Designing a minibinder against a GxxExxY protein

A tyrosine sits on an exposed strand in the middle of our site, offering a partner its backbone, its aromatic ring and its hydroxyl group. It belongs to our target, a GxxExxY protein from the Parcubacteria group. Every structure and effect we discuss is predicted, and none rests on a binding measurement.

Here is the target: MYDESAVRKNILFPELSYEIIGCLFEVYNELGGGYQEKIYQKATARCLATQAIRYVEQVPYRVRFRGKAIGMYFMDFVIEDRVVLEIKRGNYFVKNNIKQVENYLKVTNLQLGILANFTNRNVKYIRILNIH

And here is the starting binder, 88 residues long: MIDYDKLSDEEFYKIAEEFLDNPKSPENGLPYLIPIKDDGVVAISYEVIKDGIIYDFGVAGKEEVIIEALEENYPKEKVEELKKQLKR

Here is the predicted structure of the unmutated complex.
């Protein structure tokens, strides 16, 4: 119950959300800090697969302006067609990474994003819920 | 109490980093602790709402690492109280 009370503040897909965070923790627990971002991405994918959690990696998103494609972004993961997961390596989040996840939610019409940083000591994350 | 809707985006994201360094609830100044896996803990700040978007800030790590970090930021008595949330 007390765990559910704290989780209540992260309500959408709480079970899936903590399964994803559990994978991030297991990746960090086994690898520690100091690896390139791509290594954490690949290890996380293997952990998701081990948990039978469906995902797609490097999901493209085209930016258009007045009908012309002017850029392309790649989302690290879309998980169970419900959650965008972005993985970074570093001790601090930067504003643009948070905005990037917010924009991904808008263009995909997904409601939950997780921005995760593999740090020197732990995994820091922000869950972002956009239900508009 | 901070009115997060009155903050600029820059001010908000700076405060978000502060919560990740020292997770806390504005109501009582303490984080919530959730055991995860066999030996991990998530320390969670409260939900923050800005412009209709809900944010939650958390730190996941081995229990001893999370507890050591809490001891750096909180009195020992408060940390012992928080550890009661980690009955496994």
């Amino acid at each position: 119950m007390y765990d559910e009370s704290a989780v209540r503040k992260n309500i959408l897909f709480p079970e899936l959300s903590y399964e994803i965070i559990g994978c991030l923790f297991e990746v960090y627990n086994e690898l520690g800090g100091g690896y390139q971002e791509k290594i954490y991405q690949k290890a996380t994918a293997r952990c998701l697969a081990t948990q039978a959690i469906r995902y797609v990696e490097q999901v493209p998103y085209r930016v258009r302006f007045r009908g012309k494609a002017i850029g392309m972004y790649f989302m690290d993961f879309v998980i169970e067609d419900r959650v965008v997961l972005e993985i970074k390596r570093g001790n601090y989040f930067v504003k643009n990474n948070i905005k990037q996840v917010e924009n991904y939610l808008k263009v995909t019409n997904l409601q939950l994003g997780i921005l995760a940083n593999f740090t020197n000591r732990n995994v820091k994350y922000i869950r972002i819920l956009n239900i508009h | 109490m901070i009115d997060y809707d009155k903050l600029s985006d820059e001010e908000f994201y700076k405060i978000a980093e502060e919560f990740l360094d020292n997770p806390k609830s504005p109501e009582n100044g303490l984080p919530y602790l959730i055991p995860i896996k066999d030996d991990g803990v998530v320390a969670i700040s409260y939900e923050v709402i800005k412009d209709g978007i809900i944010y939650d800030f958390g730190v996941a790590g081995k229990e001893e690492v999370i507890i050591e970090a809490l001891e750096e930021n909180y009195p020992k008595e408060k940390v012992e109280e928080l550890k009661k949330q980690l009955k496994r």

That tyrosine is target Y125. The binder's third strand runs alongside it, with I54, D56, G58 and A60 making backbone hydrogen bonds to target L129, R127, Y125 and V123. On one side, the binder's first helix covers target F93, K95 and I98. On the other, its sheet meets the target helix bearing Y18, F25 and E26. We compare each candidate with the reference, the best design so far, beginning with this one. Mutations are always in the binder.

1. We begin with F57W, A69Q and Q85Y. F57, on the third strand, rests against target I126, while A69 and Q85 sit in the second and third helices without lasting target contact. Predicted affinity decreases, and we keep the starting design. W57 still meets I126 and the other two gain no partner, but binder I44 loses target Y18. The larger ring may disturb the fit of the sheet, though we cannot separate the three mutations.

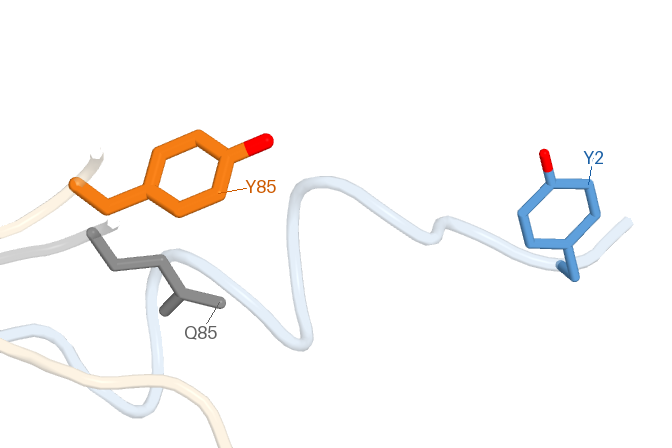
Q85Y is shown near target Y2, with the old side chain gray, the new one orange and the target's residues blue. Throughout, dashed lines are the polar contacts of just the one model drawn; some don't hold up in repeat predictions, and the text doesn't count them.

2. Next come K37N, E47V and Y55W. K37, on the first strand, lies against target G22 and F25 and forms a salt bridge with E26. E47, on the second, grazes target residues 8 to 11, and Y55, on the third, hydrogen-bonds to target E102 and touches I128. Predicted affinity decreases sharply, so the reference stands. The binder has no reliable placement, leaving no new contacts to read. Losing either polar interaction could contribute.

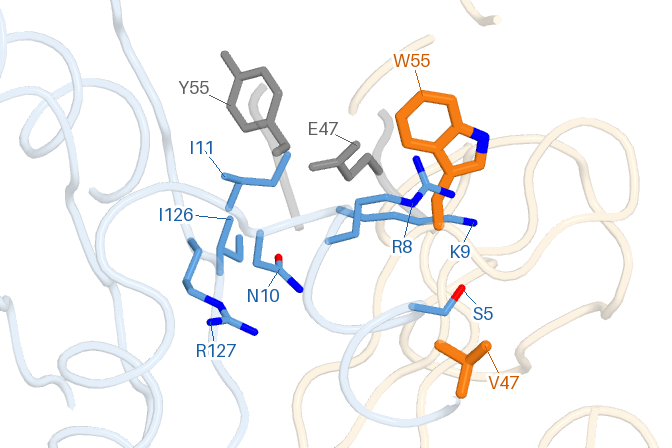
Y55W and E47V are overlaid on the earlier pose, with target R8 to I11, I126 and R127.

3. This candidate combines D51N, Y55L and L86F. Only Y55 engages the target, through E102 and I128; D51 is in a loop and L86 in the third helix. The result is a large decrease in predicted affinity, and we discard it. Again no dependable complex emerges. Leucine is hydrophobic but has neither the reach nor the hydroxyl of tyrosine, which may matter beside a glutamate.

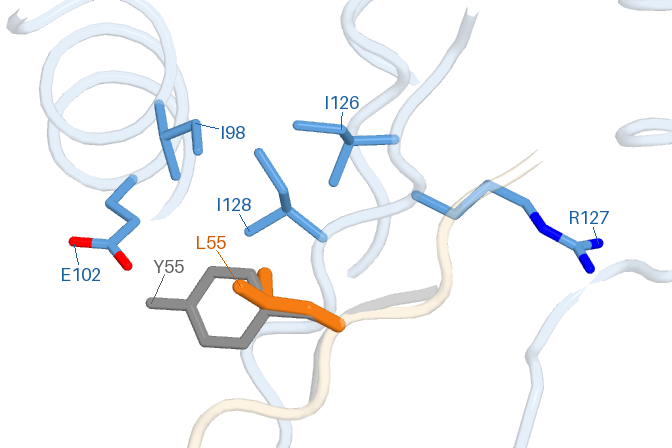
Y55L appears among target I98, E102, I126, R127 and I128.

4. Now consider V42P and K87W. V42, on the second strand, leans on target Y125, whereas K87 in the third helix has no steady partner. Predicted affinity decreases, and neither mutation is kept. Neither new residue holds on to the target, and the binder shifts, parting its K37, I44 and K62 from target G22, Y18 and F25, respectively. Proline often distorts strands, a plausible cause of that movement.

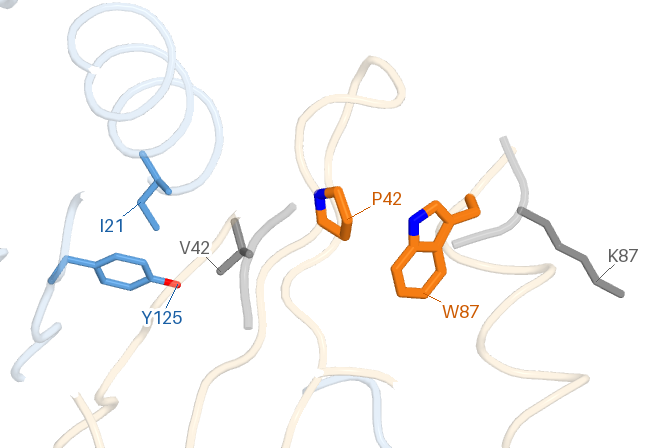
V42P and K87W are drawn with target I21 and Y125.

5. Y55F removes the hydroxyl that bonds to target E102, while E72D shortens a second-helix residue with no regular target contact. Predicted affinity decreases steeply, leaving the reference in place. Once more the binder cannot be placed with confidence. Tryptophan, leucine and phenylalanine at position 55 now share this result, and all lack the tyrosine hydroxyl. We can infer that the bond to E102 matters, although each replacement comes with other mutations.

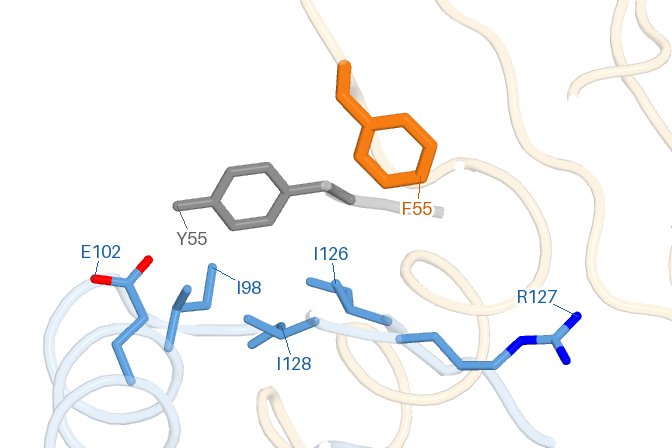
Y55F is laid onto the earlier pose beside target I98, E102 and I126 to I128.

6. We turn to Y13I, D21Q and G61A. In the first helix, Y13 lies against target K95, I98 and K99, and D21 forms a salt bridge with target K124. G61, on the third strand, brushes target F25. Predicted affinity increases, and all three mutations enter the new reference. I13 reaches target F93 while keeping K95 and I98; Q21 has no steady contact, and A61 still only brushes F25. The binder resettles, its E17 taking over the bridge to K124 and its I36 meeting target Y18, while its V42 and I44 lose their packing. A compact branched residue may suit the F93 and I98 patch better, but the credit belongs to the set.

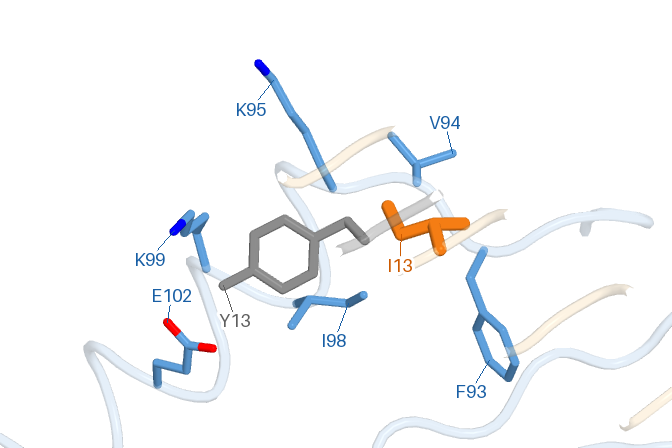
Y13I faces target F93, V94, K95, I98, K99 and E102.

7. From there we try E10A, I13V and F57M. E10 pairs with the charge of target K95, I13 touches target F93, K95 and I98, and F57 now only skims target Y125 and I126. We see predicted affinity decrease, so none is carried forward. M57 does settle against I126, but A10 loses the salt bridge and V13 retains only K95. A looser grip by the first helix probably outweighs the added strand contact.

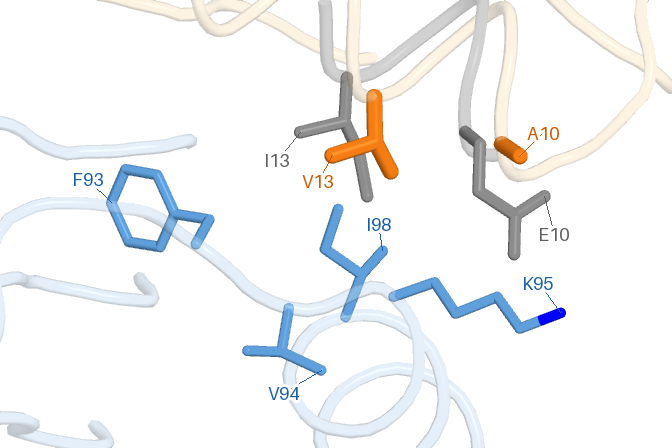
I13V and E10A are seen with target F93, V94, K95 and I98.

8. Take E17W with V41A. E17, in the first helix, touches target Y92, hydrogen-bonds to the backbone of F93 and bridges to K124. V41, on the second strand, meets target F25. Predicted affinity decreases, and the reference holds. W17 merely lies against K124, while A41 still reaches F25. Binder A60 regains a backbone bond to target V123, but that apparently cannot make up for the glutamate's polar interactions.

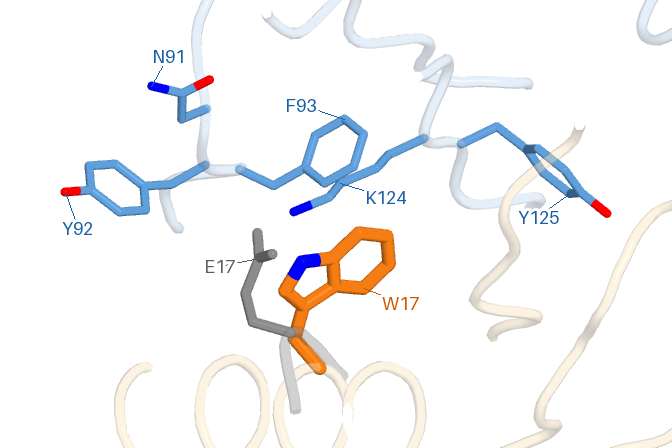
E17W is shown with target N91, Y92, F93, K124 and Y125.

9. E47P and I49M both alter second-strand residues that rest on target R8. Predicted affinity is essentially unchanged, and we stay with the reference. M49 now lies against target Y2, which P47 just grazes, and binder S45 loses its hydrogen bond to target Y125. Either this end of the strand is tolerant, or the gains and losses cancel.

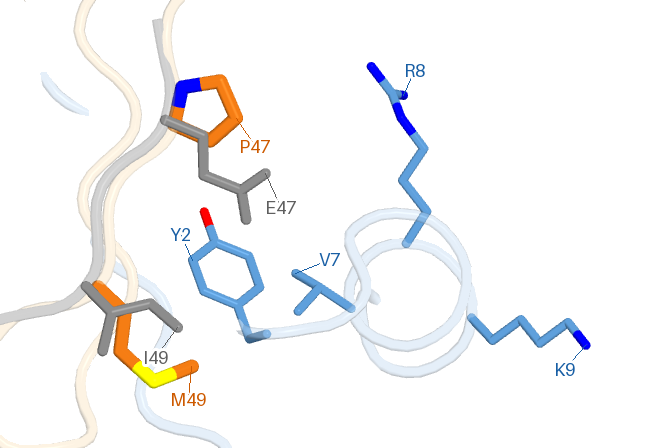
E47P and I49M appear beside target Y2, V7, R8 and K9.

10. Here E47P is paired with S45K, on the same strand. In the reference, S45 hydrogen-bonds to target Y125 and E47 touches target R8. This time predicted affinity decreases greatly, and the pair is dropped. Neither new residue finds a steady partner, binder I36 moves from target Y18 and I21 to F25, and binder V41 loses F25. Since candidate 9 tolerates both P47 and the loss of the serine's bond, the likelier trouble is lysine's bulk or charge beside Y125.

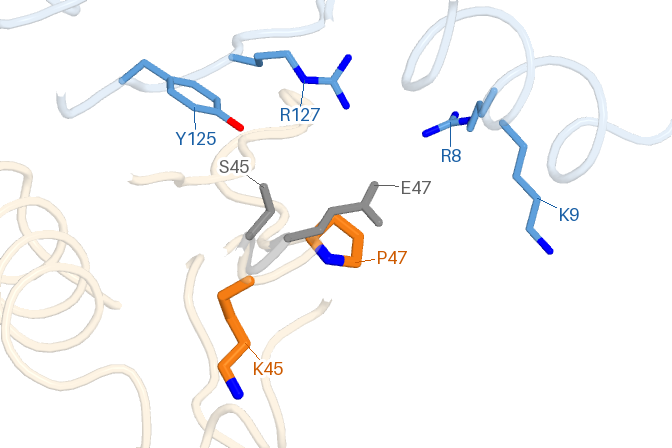
E47P and S45K are drawn with target R8, K9, Y125 and R127.

11. Our next mutations are K37G, I44F and I49K. K37 contacts target G22 and bridges to E26, I44 lightly touches target Y125, and I49 rests on target R8. A large decrease in predicted affinity follows, so we keep none. G37 and K49 lose hold of the target, and F44 makes only glancing contacts. The binder shifts, giving up the contacts of its I36 with Y18, V41 with F25 and S45 with Y125. The missing salt bridge and a more flexible strand could both contribute.

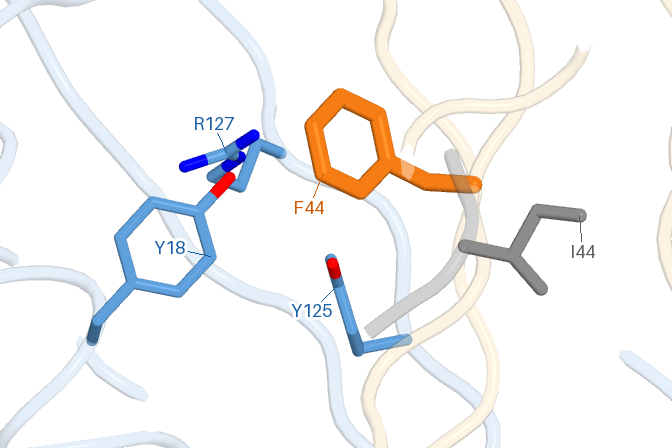
I44F is shown near target Y18, Y125 and R127.

12. I36N and A60P change two residues facing the target helix: I36, on the first strand, covers Y18 and I21, and A60 touches F25. Predicted affinity decreases markedly, and the reference remains. N36 only skims target G22, while P60 meets target F25 and V123 in a shifted complex that lacks the bond from binder S45 to Y125. Asparagine is probably too polar for this patch, and proline has no amide hydrogen for strand pairing. Either could be responsible.

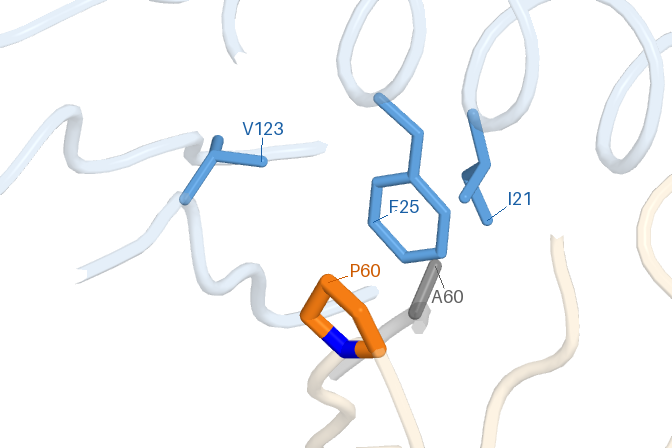
A60P sits beside target I21, F25 and V123.

13. Now we have E10D, E17Q and G58Q. E10 bridges to target K95, E17 engages target Y92, F93 and K124, and G58 pairs with the backbone of target Y125. Predicted affinity decreases by a wide margin, and we set the candidate aside. With no trustworthy placement, contacts cannot tell us why. A side chain at position 58 might crowd the paired strands, while the other mutations shorten or neutralize salt-bridge partners.

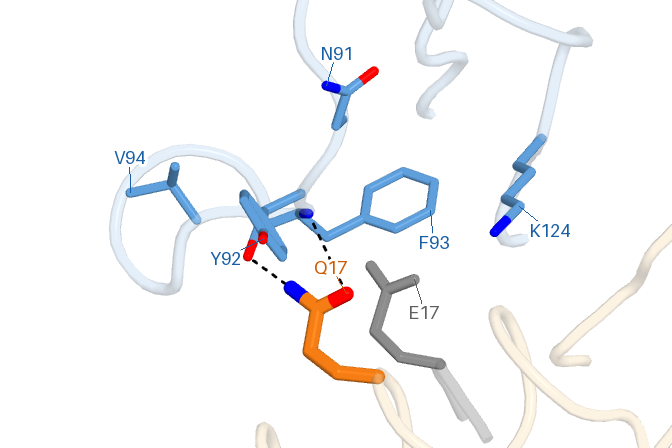
E17Q is drawn with target N91 to V94 and K124.

14. Consider P35K with A60V. P35, on the first strand, scarcely reaches target Y18, and A60 lies against target F25. Predicted affinity increases, making this our reference, with both mutations retained. K35 has no steady contact, but V60 nestles among target I21, F25 and V123 and makes the backbone bond to V123. Elsewhere, binder F12, I13 and K62 pick up target I98, V94 and F25, respectively. Valine is the likelier contributor, though it is not tested alone: it favors strands and, unlike proline, fills this space while keeping its amide hydrogen.

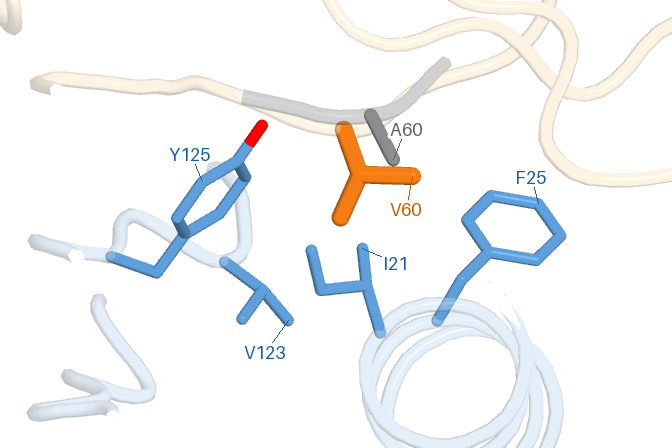
A60V is shown with target I21, F25, V123 and Y125.

15. S45I replaces the serine bonded to target Y125, and A61G restores the original glycine at a position that grazes target F25. Predicted affinity decreases strongly, so neither stays. I45 makes no lasting contact, and G61 only brushes target F25 and N122. Along the second strand, binder V41 loses F25 and A43 loses Y125. As with lysine, a larger residue at position 45 seems to unseat this strand.

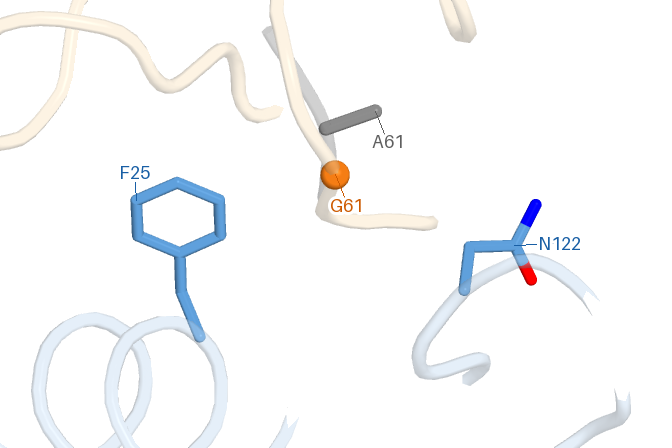
A61G appears near target F25 and N122.

16. We move to I13Y and A43S. I13 now sits against target F93, V94 and I98, and A43 against target Y125. The candidate shows a decrease in predicted affinity and is not adopted. S43 keeps its contact and adds a hydrogen bond to Y125. However, Y13 touches only target K95 and I98, binder E10 loses its bridge to K95, and binder F12 leaves I98. Together with candidates 6 and 7, this suggests that isoleucine fits where tyrosine is too large and valine too small.

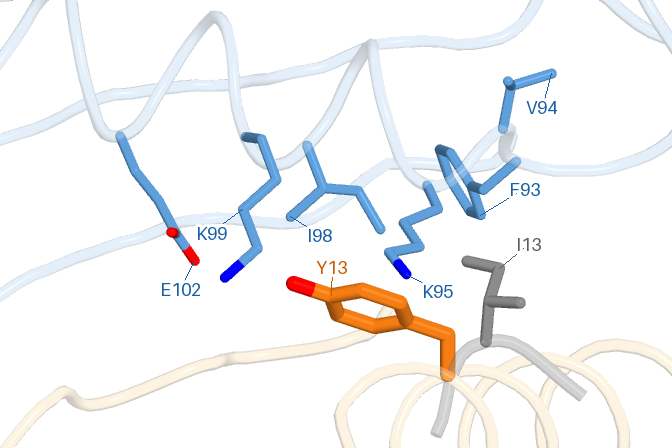
I13Y is seen with target F93, V94, K95, I98, K99 and E102.

17. This candidate joins S45I to I49M. S45 bonds to target Y125, while I49 has no steady partner in the current reference. Predicted affinity decreases substantially, and the reference is unchanged. Neither new side chain engages the target. Binder I36 and K37 gain contact with target G22, but the first helix loses several interactions, including the bond from E17 to the target F93 backbone. Every candidate that enlarges position 45 fares badly, whatever accompanies it, which points to a need for a small residue.

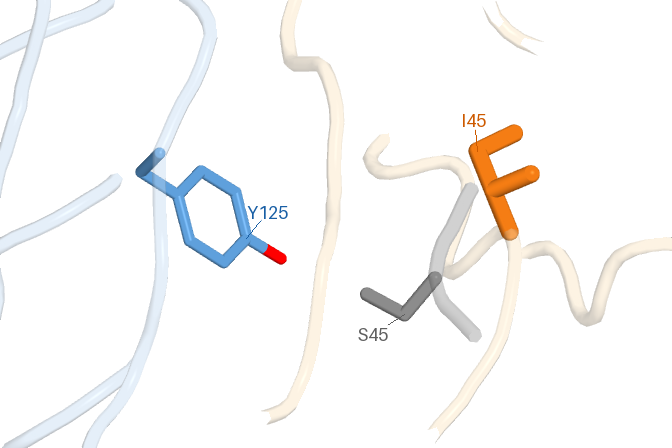
S45I is drawn beside target Y125.

18. E17V and K62L each exchange a charged residue for a hydrophobic one. E17 engages target Y92, F93 and K124, and K62, on the third strand, lies on target F25. Predicted affinity decreases sharply, and both are rejected. L62 preserves the F25 contact, but V17 holds nothing, and binder E10 and F12 lose target K95 and I98. Much as in candidate 8, the missing glutamate is the probable cause, here apparently loosening its helix too.

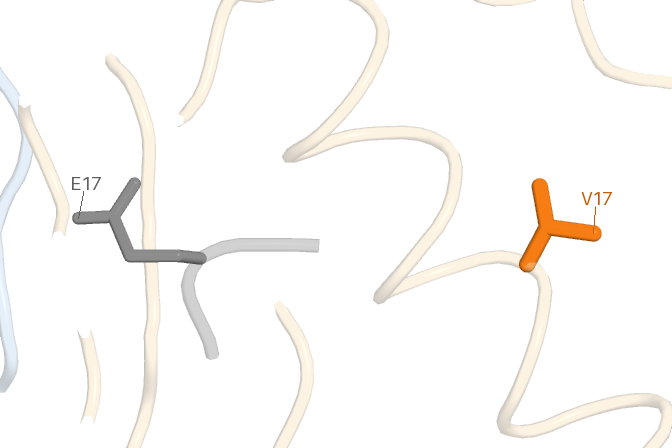
E17V is shown with the old binder laid onto the new pose and no target residue close enough to draw.

The best design overall is candidate 14, carrying Y13I, D21Q, P35K, A60V and G61A. Its predicted affinity is far higher than that of the starting design, and its interface is modelled with confidence.

Here is its sequence: MIDYDKLSDEEFIKIAEEFLQNPKSPENGLPYLIKIKDDGVVAISYEVIKDGIIYDFGVVAKEEVIIEALEENYPKEKVEELKKQLKR

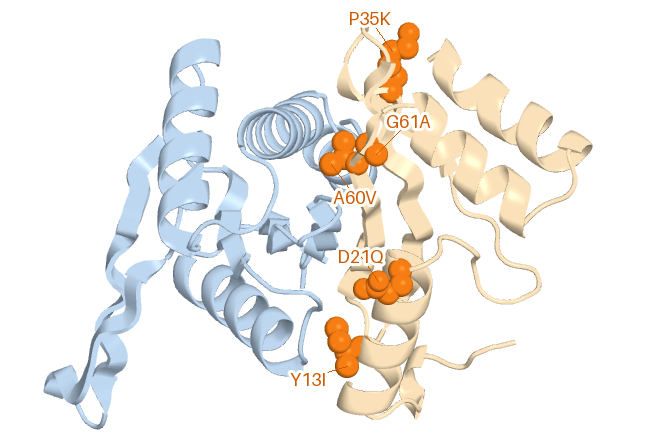
The whole final complex shows the target in pale blue and the binder in pale orange, with side chains that differ from the start as orange spheres.

So what does this target want? The predictions favor a binder strand that pairs with target V123 to L129 through positions 54, 56, 58 and 60. Along it, they favor tyrosine at 55 for target E102, aspartate at 56 for R127, glycine at 58, and valine at 60 for the hydrophobic cluster of I21, F25 and V123. In the first helix, they favor isoleucine at 13 against target F93, V94 and I98, glutamate at 17 for the F93 backbone and K124, and acidic residues at 9 and 10 for K99 and K95. Across the sheet, they favor a small serine at 45 beside target Y125, a hydrophobic residue at 36 over Y18 and I21, and lysine at 37 opposite E26.

Because the mutations come in groups, and positions 9 and 56 are never varied, these preferences remain inferences. With that caution, the predictions argue against removing the hydroxyl at 55 or the carboxylate at 17, adding bulk at 45 or 58, and placing proline at 42 or 60, where the binder's strands meet the heart of the site.